Q: A tryptophan sits on one of the target's helices, among mostly nonpolar neighbours. The target is an acyltransferase from Bacteroides oleiciplenus, and the binder is a 63-residue minibinder.

The target sequence is MIAEKKERAKPTRGFKRVWQLSLRCIINNVPLTMAQKTCLYRLIGVNMGEGVLMGKIIIDGIHPEDIFIGSGTTITQGTVLLTHFYDTSNLKEHAYYRGKIHIGKNCYIGMNTIFTKSVTIGDGVVIGAGSVVNKDIPPYQVWAGVPVRFICNRYKDESEIPTNANEFKAI

The starting binder is MKFLEEYLKPLEKFVKEFTKVNKEEGKGNEEAKKRDKRILKAMVAFMLFFGIAAYEIEKEKKQ

Predicted structure:
């Protein structure tokens, strides 16, 4: 049996760091649309499906490739996507551990949402503005709060889920 | 070799994607299309200038 171990986060150094900082400078200071900013976030290394829209957000400067965003998801302004965490269980080491953020398809992430842990967010999730996401969220649910809590289902049953959210067929 | 593949090819792909976005968002607004084209050129120039400078600085540190 193989146990999963934490992988240490390593600071980005040298040319790659300068490159990523220059791209973030452009995103933060040039008046771009969300679709235009999304092109820059993809160039930085964030993994995204088609039709993703990202506002001006704070992303991990160390491992942007650990961020995964499904097709059709909107991530609004002020959202914080961090994928490295300080290890408080061993303060003497001053170590950061790497984690991944997976956000499903057709999600809406409200402005100023903070992801504080490695989490998996199901398809069709809505997260209210100003939320702190510290746990996995099942698909097609609405969550909000500090920390997030379940609010309601988006749909009464599976028959009401839009076809594009299921990725099976268009009607 | 690595610089070409790691930075220039992704930059070329970015230019194509950004141009496609500009074309779609600029439908019916030629001034927005002109502005967005100038912005793209300026961003690419900025990225190339500082990218080359950072590359040369990093190369000197390895000497």
């Amino acid at each position: 049996m193989i146990a999963e171990k934490k992988e240490r986060a390593k600071p980005t150094r040298g040319f790659k760091r300068v490159w990523q900082l220059s791209l973030r400078c452009i995103i933060n200071n040039v008046p771009l649309t969300m679709a235009q900013k999304t092109c820059l976030y993809r160039l930085i290394g964030v993994n995204m499906g088609e039709g993703v829209l990202m506002g001006k957000i704070i992303i991990d400067g160390i491992h942007p490739e650990d961020i995964f965003i499904g097709s059709g998801t909107t991530i609004t302004q002020g959202t914080v996507l961090l994928t490295h965490f300080y290890d408080t269980s061993n303060l003497k080491e001053h170590a950061y551990y790497r984690g991944k953020i997976h956000i499903g398809k057709n999600c809406y992430i409200g402005m100023n949402t903070i992801f504080t842990k490695s989490v998996t967010i199901g398809d069709g999730v809505v997260i209210g503005a100003g939320s702190v996401v510290n746990k996995d969220i099942p698909p097609y649910q609405v969550w909000a709060g500090v920390p997030v809590r379940f609010i309601c289902n988006r749909y009464k049953d599976e028959s009401e889920i839009p076809t594009n959210a299921n990725e099976f067929k268009a009607i | 070799m690595k610089f070409l593949e790691e930075y220039l090819k992704p930059l070329e792909k970015f230019v194509k994607e950004f141009t496609k976005v500009n074309k779609e968002e600029g439908k019916g607004n030629e001034e927005a299309k002109k502005r967005d084209k100038r912005i793209l050129k300026a961003m690419v120039a900025f990225m190339l200038f500082f990218g080359i400078a950072a590359y040369e600085i990093e190369k000197e540190k390895k000497q």

How do they meet?

A: That tryptophan, Trp19, touches Tyr7 on the binder's first helix and Met47 on its second. The target's nonpolar surface extends to Phe15, Ile26, Leu40 and Leu43, with a polar patch at Thr33 and Gln36. Every structure and effect on binding here is computed, not measured. Each mutant is built from and compared with the reference, the best design so far.

Q: Briefly, what do Val21→Trp, Ile39→Phe and Phe50→Trp do to binding?

A: They greatly impair predicted binding. Binder Val21 rests against target Ala35 and Gln36, while the other two only graze the target. The mutant has no reliable pose, so crowding by the larger rings is only a possibility.

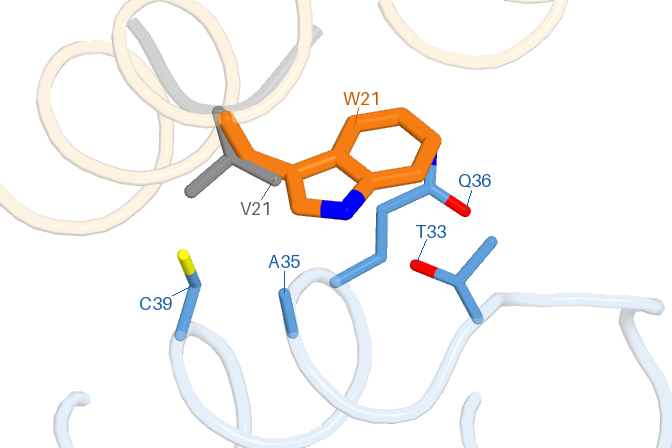
Val21→Trp near target Ala35 and Gln36, with the old side chain gray, the new one orange and target residues blue. These views use one predicted model apiece and draw its polar contacts as dashes; the description keeps to bonds found in a majority of the models.

Q: Is a mutant with Phe3→Met, Leu11→Val and Glu17→Ala expected to keep, gain or lose binding?

A: It is expected to lose some. Met3 still touches target Phe15, and Val11 stays marginal. Ala17 meets target Leu43 but cannot form glutamate's salt bridge to target Arg42, a plausible cost.

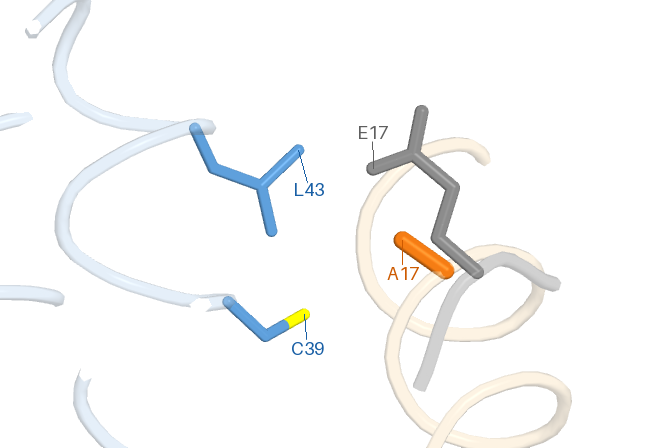
Glu17→Ala beside target Cys39 and Leu43.

Q: Is Phe18→Leu with Gly51→Phe and Glu58→Trp worse than the reference?

A: Yes, it is predicted to be far worse, with no dependable placement. It removes a ring from target Gln36 and Cys39 and adds two near target Phe15, where they may not fit.

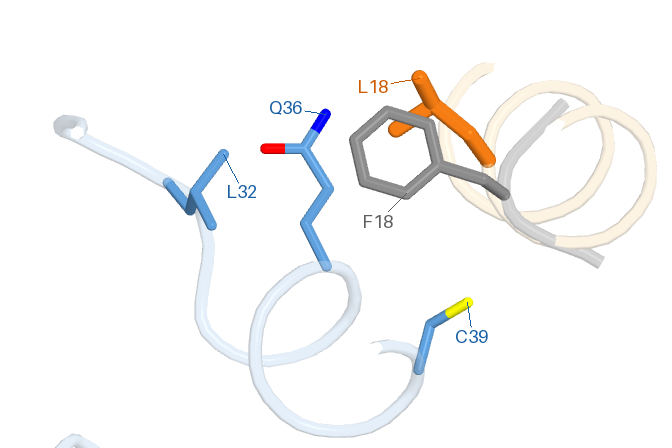
Phe18→Leu with target Leu32, Gln36 and Cys39.

Q: For tighter binding, is Phe3→Gln, Phe14→Leu, Phe18→Tyr and Tyr55→Asp a combination worth synthesizing?

A: No, predicted binding is much weaker. The three phenylalanines cover target Phe15, Gln36, Cys39, Leu40 and Leu43. Smaller or more polar replacements may spoil that cover, though the new contacts are uncertain.

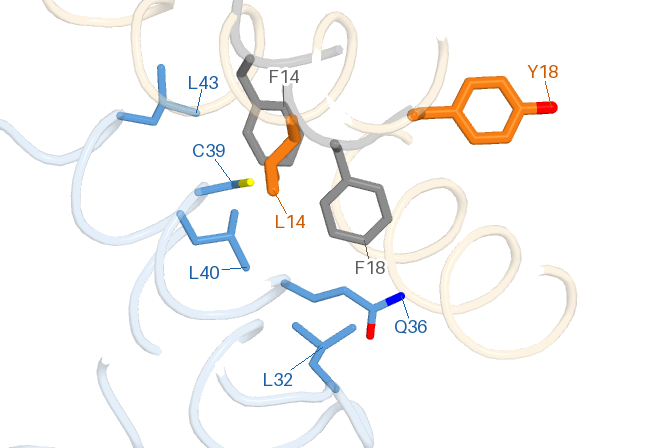
Phe18→Tyr and Phe14→Leu near target Gln36, Cys39, Leu40 and Leu43.

Q: How do Pro10→Leu, Met47→Leu and Phe50→Val affect binding?

A: They improve predicted binding, and this mutant becomes the reference. Pro10 only brushes target Leu43, whereas Leu10 lies against target Phe15 and Trp19; replacing proline may also steady the first helix. Leu47 keeps methionine's contacts with target Trp19, Leu23 and Ile26, and Val50 remains peripheral. Binder Phe14 also gains target Trp19 while losing Cys39. Better burial of the tryptophan could explain the gain, but no single substitution can be credited.

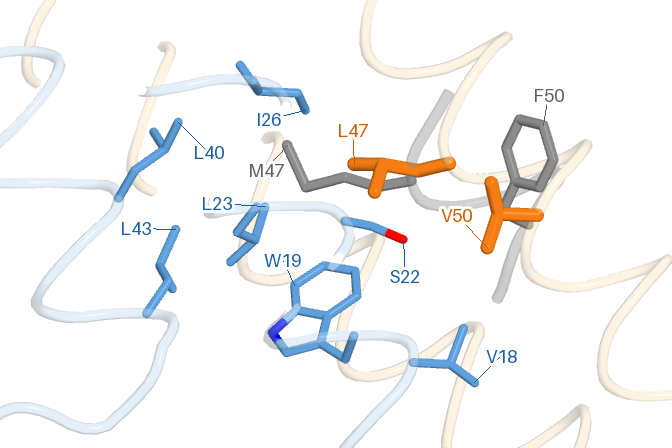
Met47→Leu and Phe50→Val with target Val18, Trp19, Ser22, Leu23 and Ile26.

Q: Should binding hold, rise or fall with Leu10→Val, Glu25→Met, Arg35→Trp and Phe46→Thr?

A: It is expected to fall sharply. Val10 no longer reaches target Phe15, and Thr46 gives up the ring's packing against target Ser22, Cys25 and Ile26. Two hydrogen bonds also disappear: Glu25's to target Thr33 and Arg35's to the backbone of target Pro31.

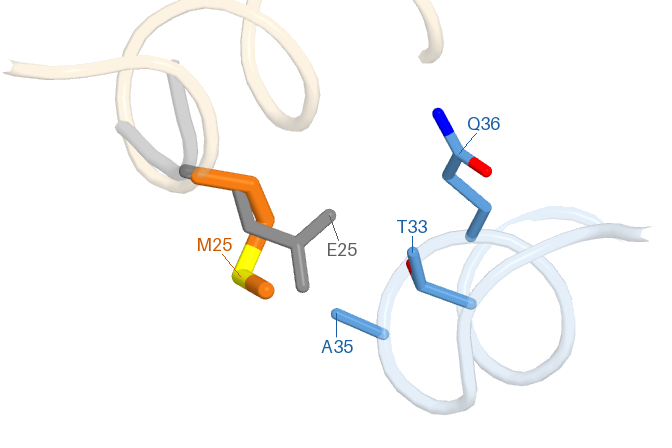
Glu25→Met beside target Thr33, Ala35 and Gln36.

Q: Do Phe3→Glu, Leu10→Ile, Leu47→Met and Val50→Asn make a worse binder?

A: Yes, modelled binding is worse, although Met47 adds contact with target Ser22 and Asn50 hydrogen-bonds to it. Ile10 loses target Phe15, and Glu3 puts a charge against that ring, which may outweigh those additions.

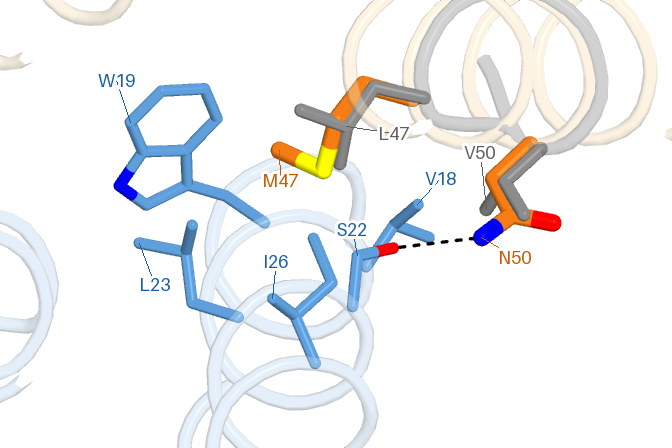
Leu47→Met and Val50→Asn with target Trp19, Ser22, Leu23 and Ile26.

Q: Is a mutant with Glu6→Gln, Tyr7→Met, Asp36→Val and Ala54→Arg worth making?

A: No, it is predicted to bind far worse, and its position is unresolved. Tyr7's ring is gone from target Trp19, and valine cannot reproduce binder Asp36's hydrogen bond to target Gln36. Arginine may also be too large where Ala54 meets target Val18.

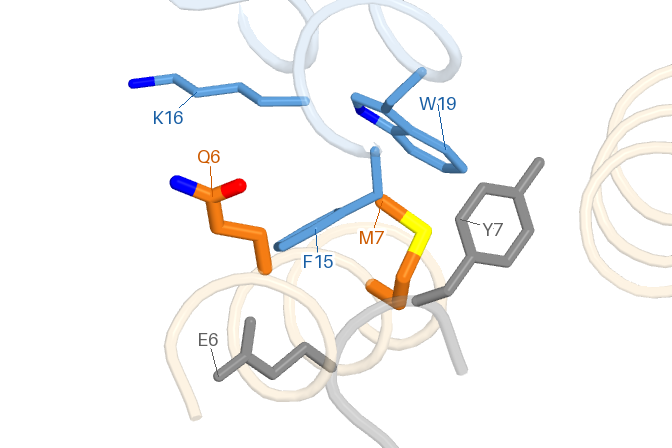
Tyr7→Met and Glu6→Gln near target Phe15, Lys16 and Trp19.

Q: What about Leu10→Val, Phe18→Ala and Ala54→Glu?

A: They severely impair computed binding, leaving no trustworthy pose. Alanine probably leaves a gap where Phe18 meets target Gln36 and Leu40, and Glu54 would bring charge beside the target's nonpolar Val18.

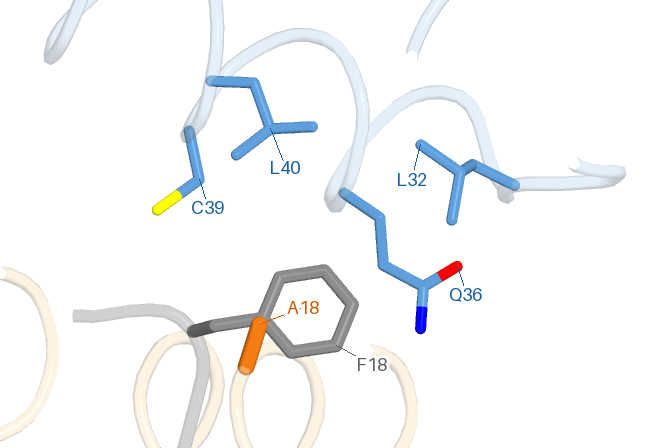
Phe18→Ala with target Leu32, Gln36, Cys39 and Leu40.

Q: Would Leu11→Tyr, Lys13→His, Arg35→Met and Leu47→Phe keep, gain or lose binding?

A: A large loss is predicted. Tyr11 still only skims target Trp19, His13 keeps target Leu43, and Met35 drops the hydrogen bond to target Pro31. Phe47 adds target Ser22, but binder Tyr7 and Phe14 lose target Trp19 and Leu23, respectively. The added bulk may disturb its neighbours.

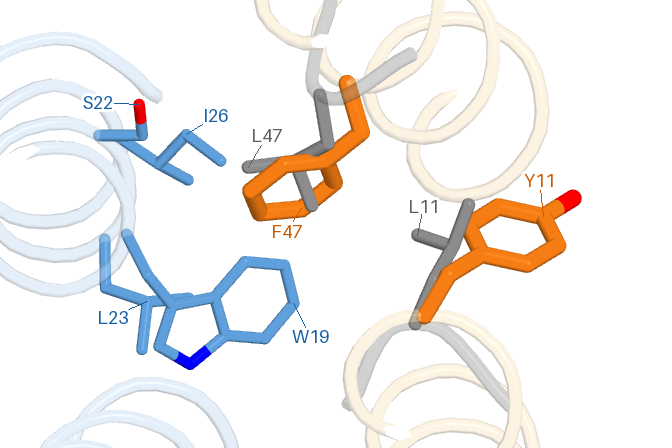
Leu47→Phe and Leu11→Tyr with target Trp19, Ser22, Leu23 and Ile26.

Q: Is Tyr7→Asn with Ile39→Gln and Phe46→Ser weaker than the reference?

A: Yes, far weaker in the prediction, with no settled arrangement. Small polar groups replace the rings against target Trp19 and Ile26, presumably burying less nonpolar surface. Ile39 has little contact to lose.

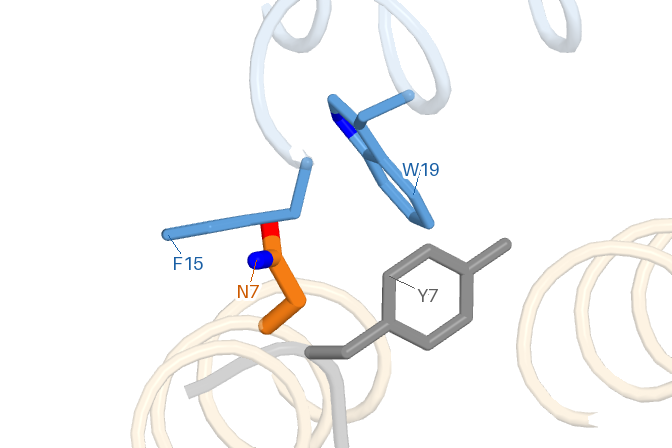
Tyr7→Asn near target Phe15 and Trp19.

Q: Would Phe3→Gly, Leu4→Phe, Leu11→Val and Tyr55→Leu merit synthesis?

A: Likely yes: predicted binding improves, making this the new reference. Gly3 nearly lets go of target Phe15, but Phe4 and Leu55 now meet it from positions that had no steady contact. Binder Tyr7 and Ala54 reach it too, as Glu6 and Leu10 withdraw from it. Val11 stays marginal, and binder Arg35 loses its hydrogen bond. Enclosing Phe15 from both helices plausibly accounts for the gain.

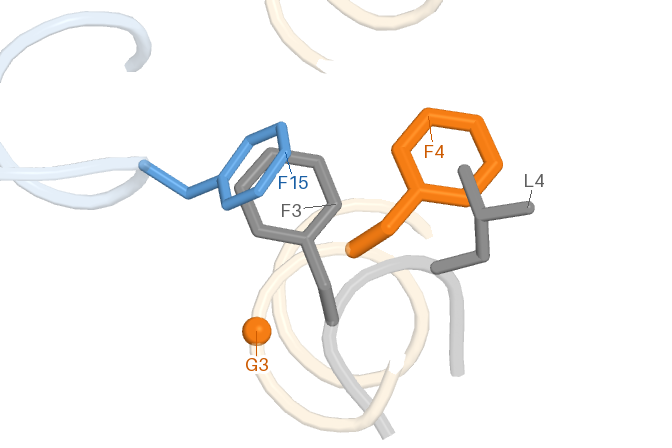
Phe3→Gly and Leu4→Phe beside target Phe15.

Q: What is the effect of Phe18→Ser, Glu25→Leu, Phe46→Gln and Leu55→Phe?

A: Predicted binding drops steeply. Ser18 loses the ring's packing against target Leu32, Gln36 and Leu40, and Gln46 retains only target Ile26. Leu25 touches target Thr33 but cannot hydrogen-bond to it, while Phe55, despite its size, hardly meets target Phe15.

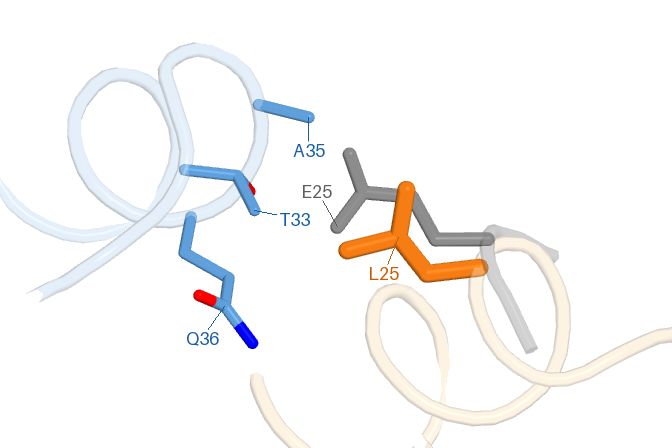
Glu25→Leu with target Thr33, Ala35 and Gln36.

Q: Is binding kept, gained or lost with Phe4→Leu, Lys13→Ala and Val50→Ile?

A: A loss is expected. Leu4 still touches target Phe15, but binder Leu55 no longer does. Ala13 loses target Leu43, probably because it lacks lysine's long hydrocarbon stem. Ile50, like valine, only grazes target Val18 and Ser22.

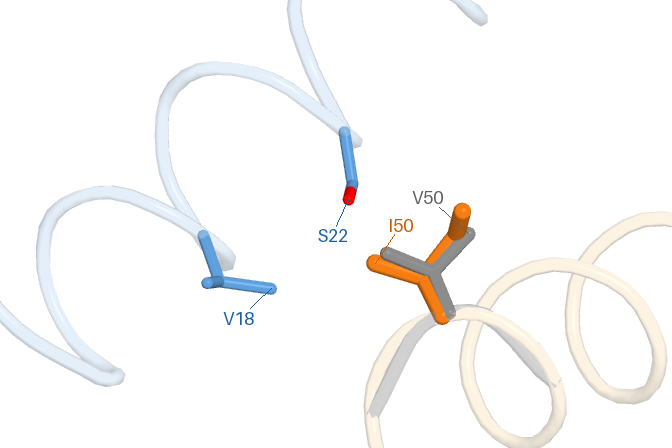
Val50→Ile beside target Val18 and Ser22.

Q: Are Tyr7→Leu, Leu10→Phe, Lys13→Met and Glu25→Lys together worse than the reference?

A: Yes, computed binding is worse. Leu7 keeps target Phe15 but loses Val18 and Trp19. Phe10 gains Phe15 as binder Phe4 and Ala54 lose it, suggesting competition for that ring. Met13 preserves contact with target Leu43, while Lys25 forfeits the hydrogen bond to target Thr33.

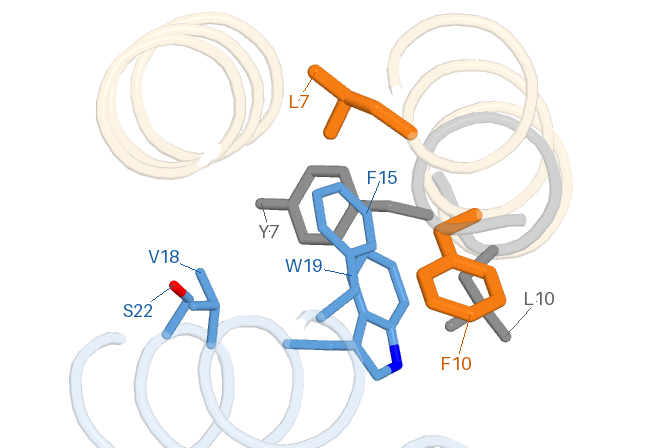
Tyr7→Leu and Leu10→Phe with target Phe15, Val18 and Trp19.

Q: Is there a case for synthesizing Asn22→Arg, Asp36→Asn, Ile39→Glu and Leu47→Phe?

A: No, the mutant is predicted to bind worse. Binder positions 22 and 36 lose their hydrogen bonds to target Gln36, and a new one from binder Glu25 apparently does not compensate. Glu39 makes no steady contact. Phe47 again adds target Ser22 while binder Phe14 loses target Leu23.

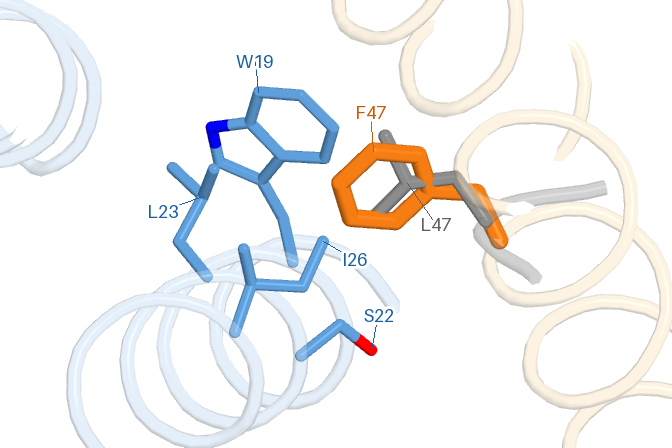
Leu47→Phe with target Trp19, Ser22, Leu23 and Ile26.

Q: What do Gly3→Trp, Phe4→Lys, Phe14→Val and Leu47→Trp do to binding?

A: They greatly impair modelled binding. Trp3 reaches target Phe15 as Lys4 leaves it, and Trp47 adds a hydrogen bond to target Ser22. However, Val14 loses target Leu23 and Leu40, and binder Phe18 and Phe46 lose some packing too. Thinner cover of the central nonpolar surface may outweigh the gains.

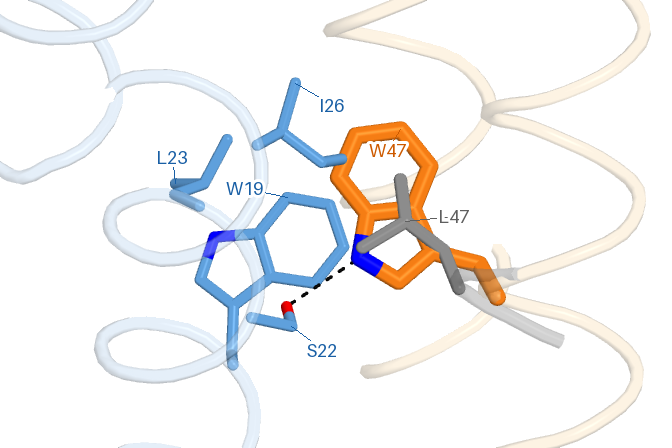
Leu47→Trp with target Trp19, Ser22, Leu23 and Ile26.

Q: Which design is best overall?

A: The one carrying Pro10→Leu, Met47→Leu and Phe50→Val, followed by Phe3→Gly, Leu4→Phe, Leu11→Val and Tyr55→Leu. It is predicted to bind far better than the start, with a confidently modelled interface.

Its sequence is MKGFEEYLKLVEKFVKEFTKVNKEEGKGNEEAKKRDKRILKAMVAFLLFVGIAALEIEKEKKQ

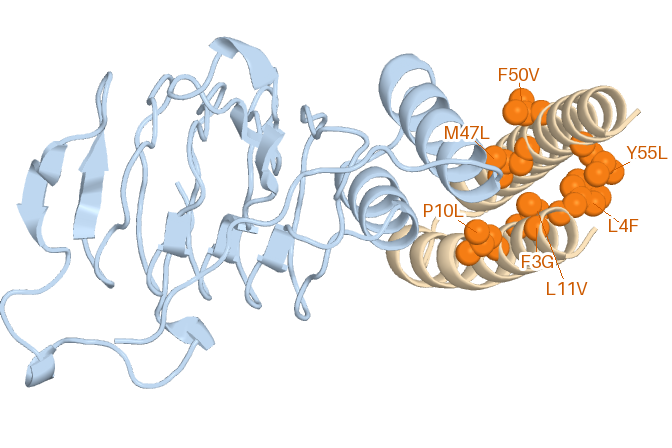
The final complex, with the target pale blue, the binder pale orange and side chains that differ from the start as orange spheres.

Q: What does this target want from a binder?

A: The predictions favor broad, well-fitted nonpolar cover, though grouped substitutions make each position's preference an inference. Binder Phe4, Tyr7, small Ala54 and Leu55 surround target Phe15, while binder Tyr7, Leu10, Phe14 and Leu47 surround target Trp19. Aromatic rings at binder positions 14, 18 and 46 extend that cover over target Leu23, Ile26, Leu32, Leu40 and Leu43. At the polar patch, the predictions favor hydrogen-bonding side chains: binder Glu25 for target Thr33, and binder Asn22 and Asp36 for target Gln36.

They argue against shrinking the rings at binder positions 7, 14, 18 and 46, putting an aromatic at 47, or placing a large charged residue at 54. Extra contact with target Ser22 is a poor goal in itself, since every mutant that adds packing or a hydrogen bond there is predicted to bind worse.